Q: The target is the cyclic di-GMP receptor atypical PilZ domain-containing protein, and the binder is a small designed protein.
Target sequence: MARRAWRNMAINCYPETMSESGISLHARLPLAWAATHAFPQPLLAEWMHGNLVCLQALAALESHEKEIDASATGEHAAGRVEAKVDLLLQLVGELMRKQQPSLPSVEVMLAAHEVIWDAAAPIAAGSEGVLTLFLSPRLHWPLTLPVHITGAQGTKVHAKLIHLSEDVQEWLERTLFRYHRRALHSRPR
Starting binder sequence: SGKYKKLYEGFSPEEIEEEQREWDRLREGARELVAALTSGFSPERQRRVLEEFDRESRKIFDELF

The two are predicted to dock like this:
């Protein structure tokens, strides 16, 4: 019952059928690794809930900005709603940033099913654990991603994303596609 | 930033009240988001975050209206 307003904005602002794969985000992002021997269902459920909320909130923020850009004459009622949403989501982001520790940023490649990052120390292939990863300074709330380490190349650790719920997987892919589109449109002319 | 301070110039009192009701609905939704994001916090920690949200959103309200 809760979360209806912000969730509806995120859902309504994205095309339904984005079936692209193979797209990746390359960025320096705050990241932490923690090894674990188990993924209890209650803990996985908590992580997937937080991940879903995070990805949907980011989508709402970014579709809000796109709607303002598309409404070049936007002094309308929709523009006033968008301004109020922007202020409230910025406040949410500031509050959440205060709740999280500062993590060092490292080079990260994040894709639909895998992640690669510069690790401070070697991690053995076959290890499992959790990545804490902050996608955007606009909403400083971590993604919590269970992973299985597949190998390493120098300081770069390679891992598969595991145990993602279907909805988190879908919203991750939408987010990766949105960031890919932004990178293409932000190139200078 | 400053762009919101003039958003309601020329509005009637009734129009301002409608904008304020809309703010209240949107604020409630954002508060639910904070509650969801902090659902894993201790009750006291979550309460402190929600109280800060209430204080800060009121400041924004006062700047808008």
Structures and binding effects here are all computed, not measured. Round 1 is Tyr4→Arg + Leu37→Tyr, in the binder's helices 1 and 2. What happens?

A: Predicted binding is essentially unchanged, so the starting design stays the running best. Tyr4 packs against the target's Ala83 and Leu87, and Arg4 loses both. Leu37 sits against Val53, Met96 and Trp141; Tyr37 keeps the last two, gives up Val53, and gains Pro142 and a hydrogen bond to Gln100. The new contacts may offset the lost ones, but the pair can't be separated.

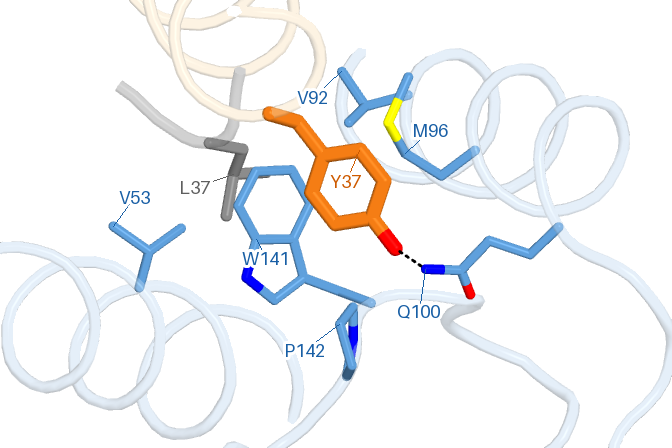
Leu37→Tyr near the target's Val53, Met96, Gln100 and Trp141, with the old side chain gray, the new one orange and the target blue. Dashes in these pictures mark polar contacts in a single prediction; only those that persist from model to model count as bonds in the text.

Q: Round 2 is Leu37→Phe + Glu63→Gln, the second in helix 3.

A: Again the model sees no real difference, and neither mutation is kept. Phe37 holds Val53, Met96 and Trp141 and adds Gly50 and Val92. Residue 63 has no steady target contact in either form. Phe is larger than Leu but just as nonpolar, which probably explains why this greasy site accepts it; the extra contacts bring no predicted gain.

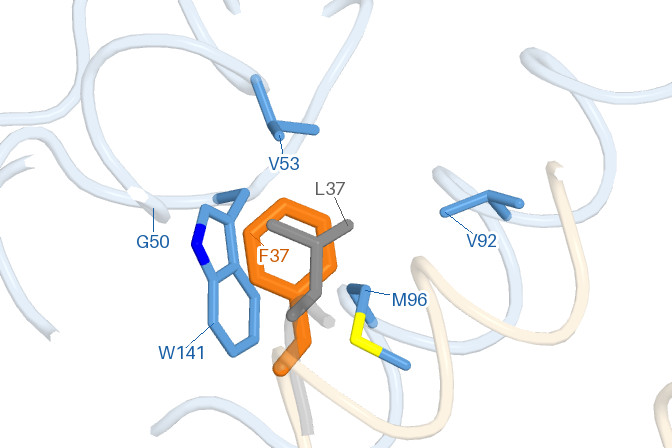
Leu37→Phe beside the target's Gly50, Val53, Val92, Met96 and Trp141.

Q: Round 3 is Arg25→Glu + Arg27→Ala, both in helix 2.

A: Predicted binding is stronger, and both mutations carry forward in a new running best. Arg27 lies against the target's Leu88, and Ala27 still does. Residue 25 makes no steady contact before or after. One plausible reason is that Ala meets nonpolar Leu88 without bringing a charge, but the round doesn't show which mutation matters.

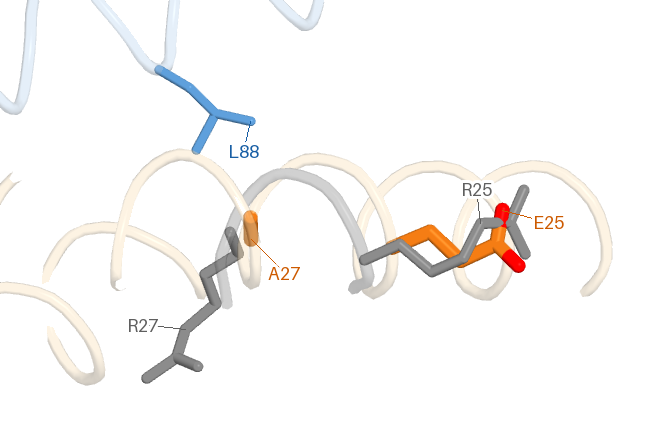
Arg27→Ala and Arg25→Glu, with the target's Leu88.

Q: Round 4 is Glu19→Trp + Leu37→Ile + Glu52→Lys + Leu64→Met.

A: This variant is predicted to bind far more weakly, so the running best stands. Before the change, Glu19 in helix 2 forms salt bridges with the target's Arg80 and Lys84, Glu52 in helix 3 forms one with Lys98, and Leu64 packs on Leu87. The model finds no trustworthy placement for the variant, so its contacts can't be read. Losing two acids that face basic residues is a likely contributor, no more than that.

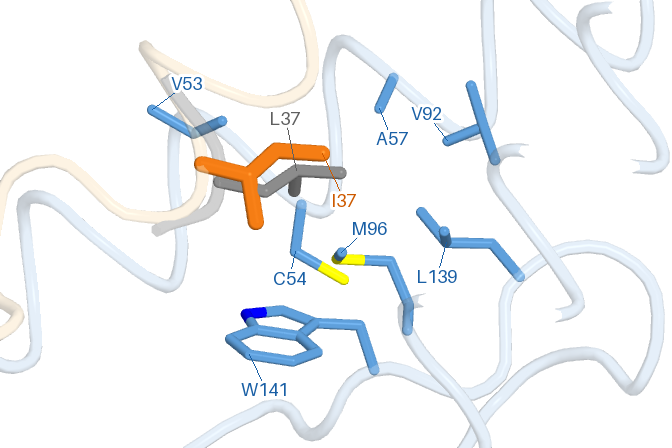
Leu37→Ile, with the variant laid onto the earlier design's pose, near the target's Val53, Met96 and Trp141.

Q: Round 5 is Glu19→Val + Val34→Leu + Gly40→Asn + Glu52→Arg.

A: Modelled binding is much weaker, and nothing is kept. Val19 has no steady contact where Glu19 had its salt bridges. Arg52 still touches Leu95 but now sits near Lys98, positive beside positive, which probably hurts. Leu34 keeps Val92 and even adds Met96, while residue 40, in a loop, has no substantial target contact either way. The four effects remain tangled.

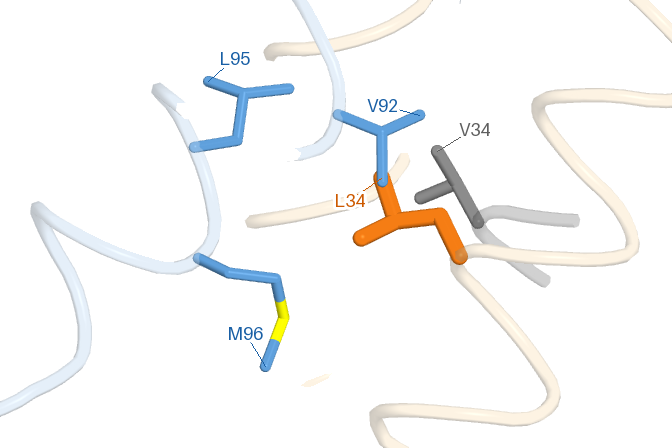
Val34→Leu beside the target's Val92, Leu95 and Met96.

Q: Round 6 is Tyr8→Phe + Glu28→Ala + Arg58→Gln + Phe65→His.

A: Predicted binding is stronger than the running best, and all four mutations carry forward. In helix 1, Tyr8 packs on Arg80 and Lys84 and hydrogen-bonds to Arg80's backbone. Phe8 gives up that bond, keeps both neighbors and adds Ala83. The other three positions have no steady target contact in either form. An aromatic ring without a hydroxyl may suit this spot, though the credit can't be assigned.

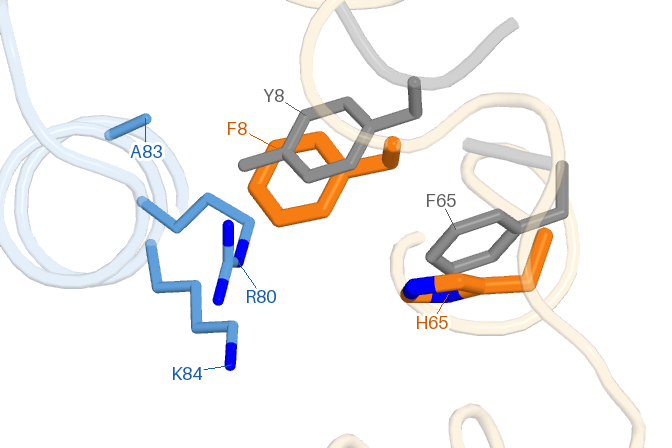
Tyr8→Phe and Phe65→His, with the target's Arg80, Ala83 and Lys84.

Q: Round 7 is Phe41→Tyr alone, in the loop after helix 2.

A: The prediction drops sharply, so Phe41 stays. Both side chains pack on the target's Gln99 and Trp141, so the contacts don't explain the loss. The only chemical difference is Tyr's hydroxyl, and that added polarity may be unwelcome here.

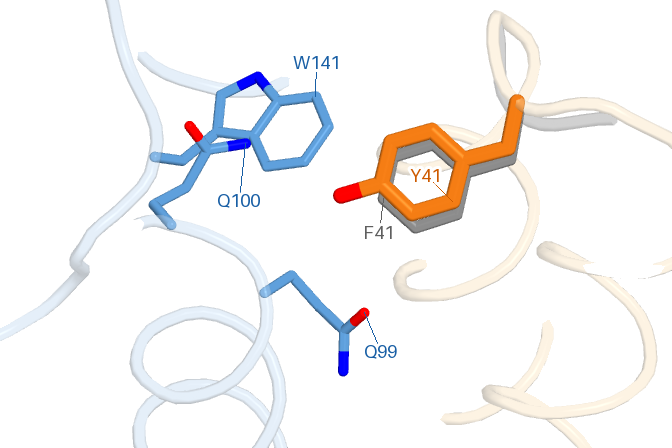
Phe41→Tyr near the target's Gln99, Gln100 and Trp141.

Q: Round 8 is Leu26→Met alone, in helix 2.

A: The two are predicted to bind about equally, and Leu26 stays. Met26 keeps Val81, Lys84 and Val85 but loses Ala2 and the hydrogen bond from residue 26's backbone to Trp6. Both side chains are nonpolar and similar in size, which fits the tie. The contacts near the target's N-terminus seem to matter little.

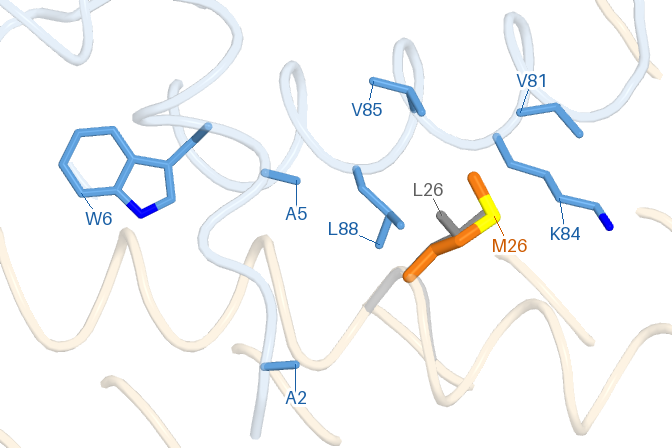
Leu26→Met among the target's Ala2, Trp6, Val81, Lys84 and Val85.

Q: Round 9 is Tyr4→Leu + Ala36→Leu + Leu37→Met + Ser57→Gln.

A: Computed binding is far weaker, and the running best is unchanged. Leu4 loses the hydrogen bond to Asp86 and most of the packing on Ala83 and Leu87. Leu36 still meets Val53, but Met37 no longer does, reaching Val92 instead. Residue 57 only grazes Leu88 and Leu91 throughout. Crowding from the larger Leu36 is possible, but the contacts don't single out a cause.

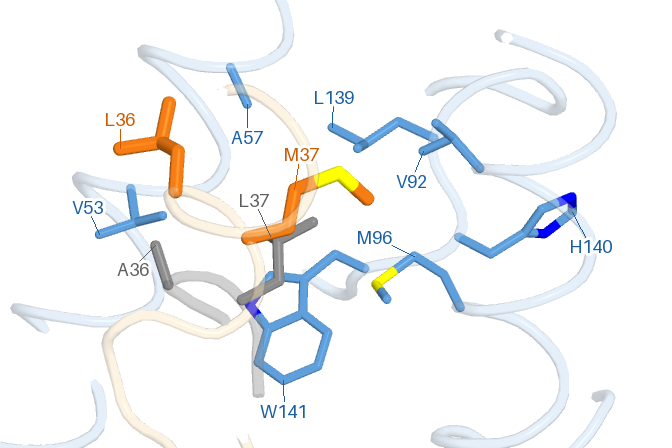
Leu37→Met and Ala36→Leu near the target's Val53, Val92, Met96 and Trp141.

Q: Round 10 is Ser1→Ala + Tyr4→Glu + Glu19→Asp + Leu64→Phe.

A: Predicted binding is weaker, though not drastically, and none of the four is adopted. Glu4 loses every steady contact Tyr4 had, including those with Asp86; two negative charges near each other may be part of the problem. Asp19 keeps the salt bridge to Lys84 but not the one to Arg80. Phe64 still packs on Leu87, and residue 1 contributes little in either form.

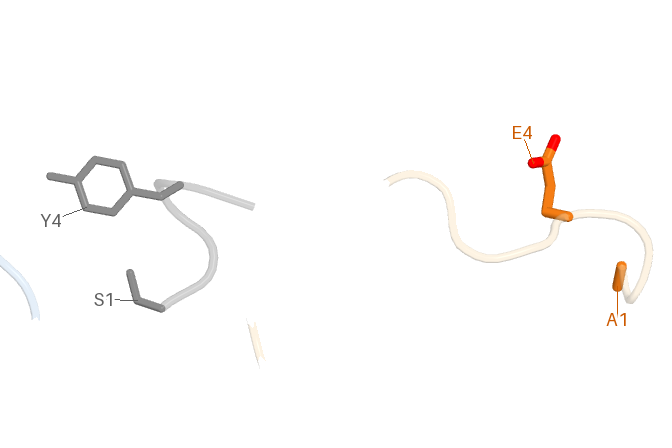
Tyr4→Glu and Ser1→Ala, with the old binder laid onto the new pose and no target residue close enough to be drawn.

Q: Round 11 is Phe8→Leu + Leu37→Met.

A: The variant is predicted to bind much more weakly, and the running best holds. Leu8 loses all of Phe8's packing on Arg80, Ala83 and Lys84, perhaps because it is smaller and lacks the ring. Met37 keeps Val53, Met96 and Trp141 and adds Leu139, so its contacts show no obvious fault. Still, the two mutations aren't tested apart.

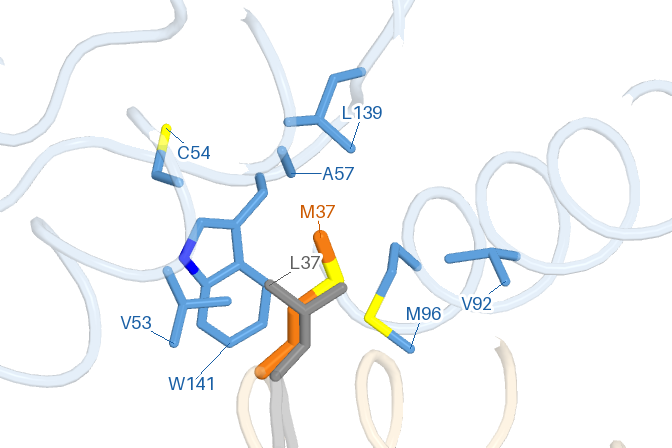
Leu37→Met near the target's Val53, Met96, Leu139 and Trp141.

Q: Round 12 is Glu25→Lys + Gly29→Ala + Leu33→Phe + Glu52→Asp.

A: Predicted binding falls a long way, and all four are dropped. Lys25 loses Glu25's contact with Ala2, and Ala29 loses Gly29's slight touch on Trp6. Phe33 keeps Ala57 but trades Val92 for Leu89. Asp52 has only a faint touch on Leu95 and no salt bridge to Lys98, plausibly because Asp is shorter than Glu. Which change costs most is unclear.

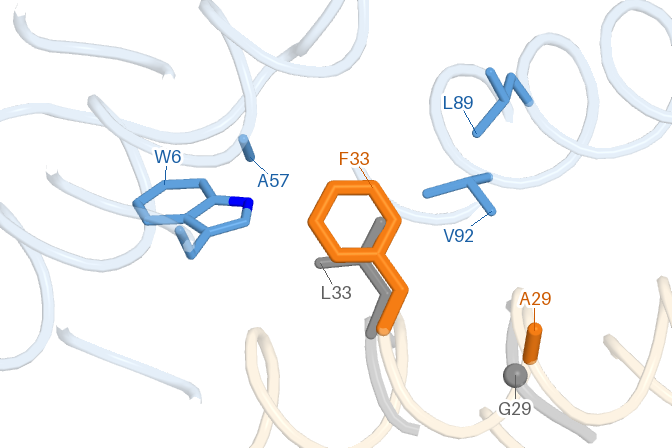
Leu33→Phe and Gly29→Ala, with the target's Trp6, Ala57, Leu89 and Val92.

Q: Round 13 is Glu19→Arg alone.

A: Modelled binding is far weaker, and here the loss belongs to one mutation. Glu19 bridges Arg80 and Lys84; Arg19 has no steady contact with either. Placing a positive charge before two others likely causes repulsion. Glu19 stays in the running best.

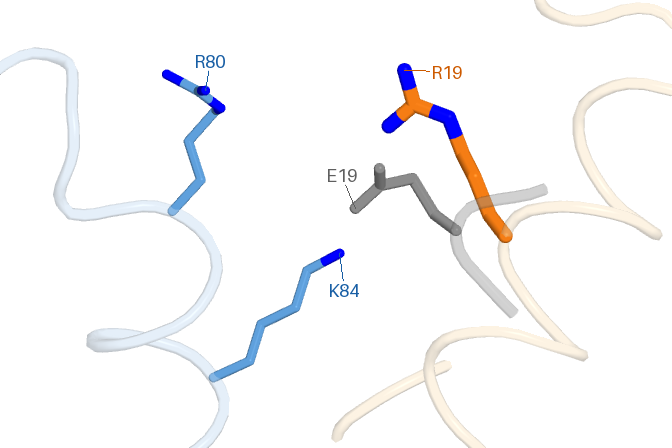
Glu19→Arg facing the target's Arg80 and Lys84.

Q: Round 14 is Glu19→Asn + Trp23→Leu + Phe41→Ile + Leu64→Tyr.

A: Binding is predicted to be much weaker, leaving the running best in place. The model can't place this variant reliably, so there are no new contacts to interpret. Beforehand, Trp23 in helix 2 packs on Lys84 and Leu88, and Phe41 on Gln99 and Trp141. The set removes Glu19's charge and two aromatic rings, any of which could contribute.

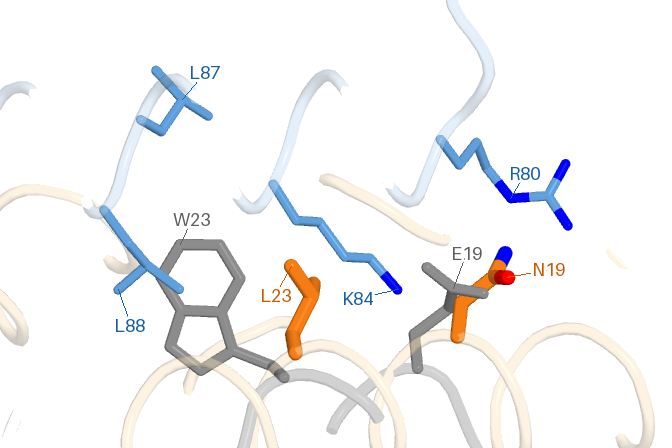
Trp23→Leu and Glu19→Asn, with the variant laid onto the earlier design's pose, near the target's Arg80, Lys84 and Leu88.

Q: Round 15 is Tyr4→Arg + Trp23→Phe + Gly29→Glu + Ser57→Ala.

A: The model calls it roughly level, and the running best is retained. Arg4 again loses Tyr4's contacts. Phe23 keeps both Lys84 and Leu88, presumably because it is still a large aromatic. Glu29 has no steady contact, and Ala57 grazes Leu88 and Leu91 just as Ser57 did. As a set, these changes are tolerated.

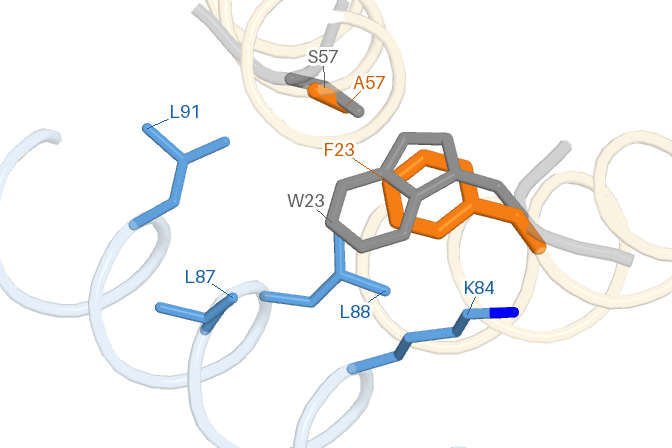
Trp23→Phe and Ser57→Ala beside the target's Lys84, Leu87, Leu88 and Leu91.

Q: Round 16 is Phe8→Tyr + Phe11→Leu + Glu19→Ala + Phe41→Tyr.

A: Predicted binding is far weaker, and no mutation is kept. Tyr8 retains only Lys84, Leu11 loses Phe11's packing on Arg80, and uncharged Ala19 can't form Glu19's salt bridges. Tyr41 keeps its contacts, yet that mutation alone was already costly in Round 7, so it may account for much of the drop.

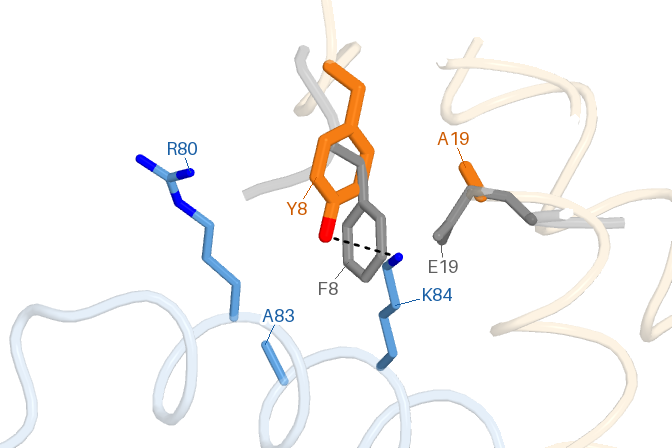
Phe8→Tyr and Glu19→Ala near the target's Arg80, Ala83 and Lys84.

Q: Round 17 is Glu22→Gln alone, in helix 2.

A: Predicted binding is stronger, and Gln22 enters the running best. Glu22's salt bridge with Lys84 gives way to a hydrogen bond and packing on the same residue. Since Glu19 already pairs with Lys84, a second negative charge may be unnecessary. The contacts at residue 26 with Ala2 and Trp6 disappear, as they did in Round 8, again without an apparent penalty.

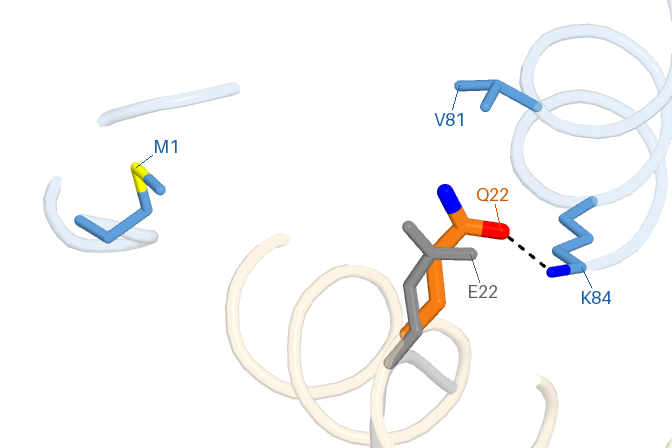
Glu22→Gln beside the target's Lys84, with Met1 and Val81 also drawn.

Q: Round 18 is Glu19→Lys alone.

A: Computed binding is far weaker, so Glu19 remains. Its salt bridge with Lys84 vanishes, and Lys19 finds no steady contact. As with Arg19, like charges probably repel.

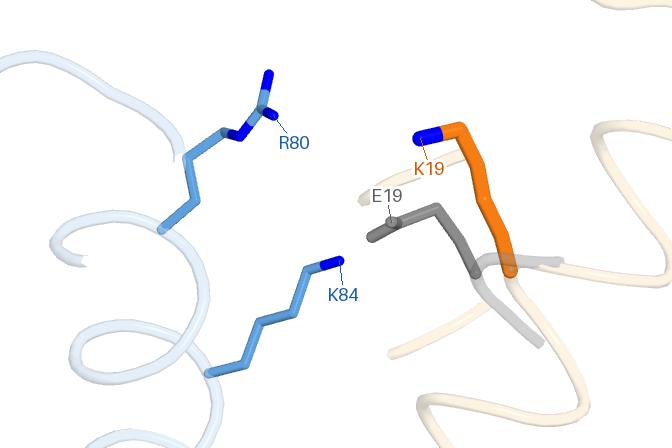
Glu19→Lys near the target's Arg80 and Lys84.

Q: Which design is the overall best?

A: It is the one from Round 17, predicted to bind far more strongly than the start. It carries Tyr8→Phe, Glu22→Gln, Arg25→Glu, Arg27→Ala, Glu28→Ala, Arg58→Gln and Phe65→His.
Final binder sequence: SGKYKKLFEGFSPEEIEEEQRQWDELAAGARELVAALTSGFSPERQRRVLEEFDRESQKIFDELH

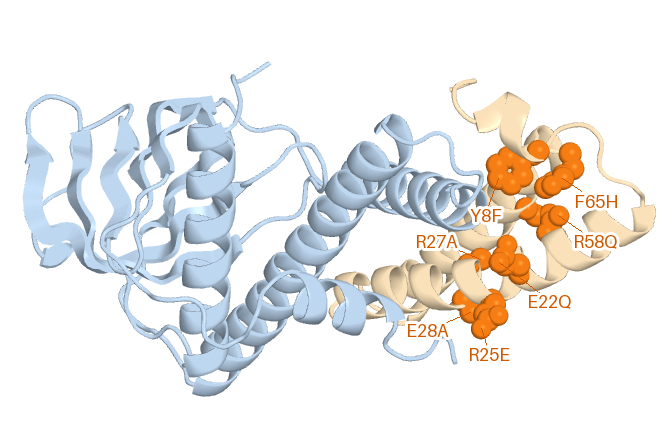
The whole final complex, with the target pale blue, the binder pale orange and the side chains that differ from the start as orange spheres.

Q: What does this target want from a binder?

A: The predictions favor matching two kinds of surface. Around the target's basic Arg80 and Lys84, they favor Glu at position 19: Arg or Lys alone is very costly, and every other replacement sits in a weaker set. Position 22 does better with neutral, polar Gln than with Glu. Phe suits position 8, though only combined rounds test it.

Along the nonpolar stretch from Leu87 to Met96, with Val53 and Trp141 nearby, the interface rests on greasy side chains at 33, 34, 37, 53, 60 and 64. Position 37 accepts Leu, and Phe or Tyr in level sets; Ile and Met appear only in much weaker ones, so their own effect is unknown. Position 23 seems to want a large aromatic, and position 41 wants Phe, not Tyr. Position 26 takes Leu or Met.

At position 52, Glu pairs with Lys98, and Lys, Arg and Asp all occur in far weaker sets, so keeping Glu is the cautious choice. Position 4 looks more forgiving, since Arg appears in two level sets. Above all, avoid positive charge at position 19, and don't count contacts alone: Tyr41 keeps all of Phe41's and is still predicted to bind far more weakly.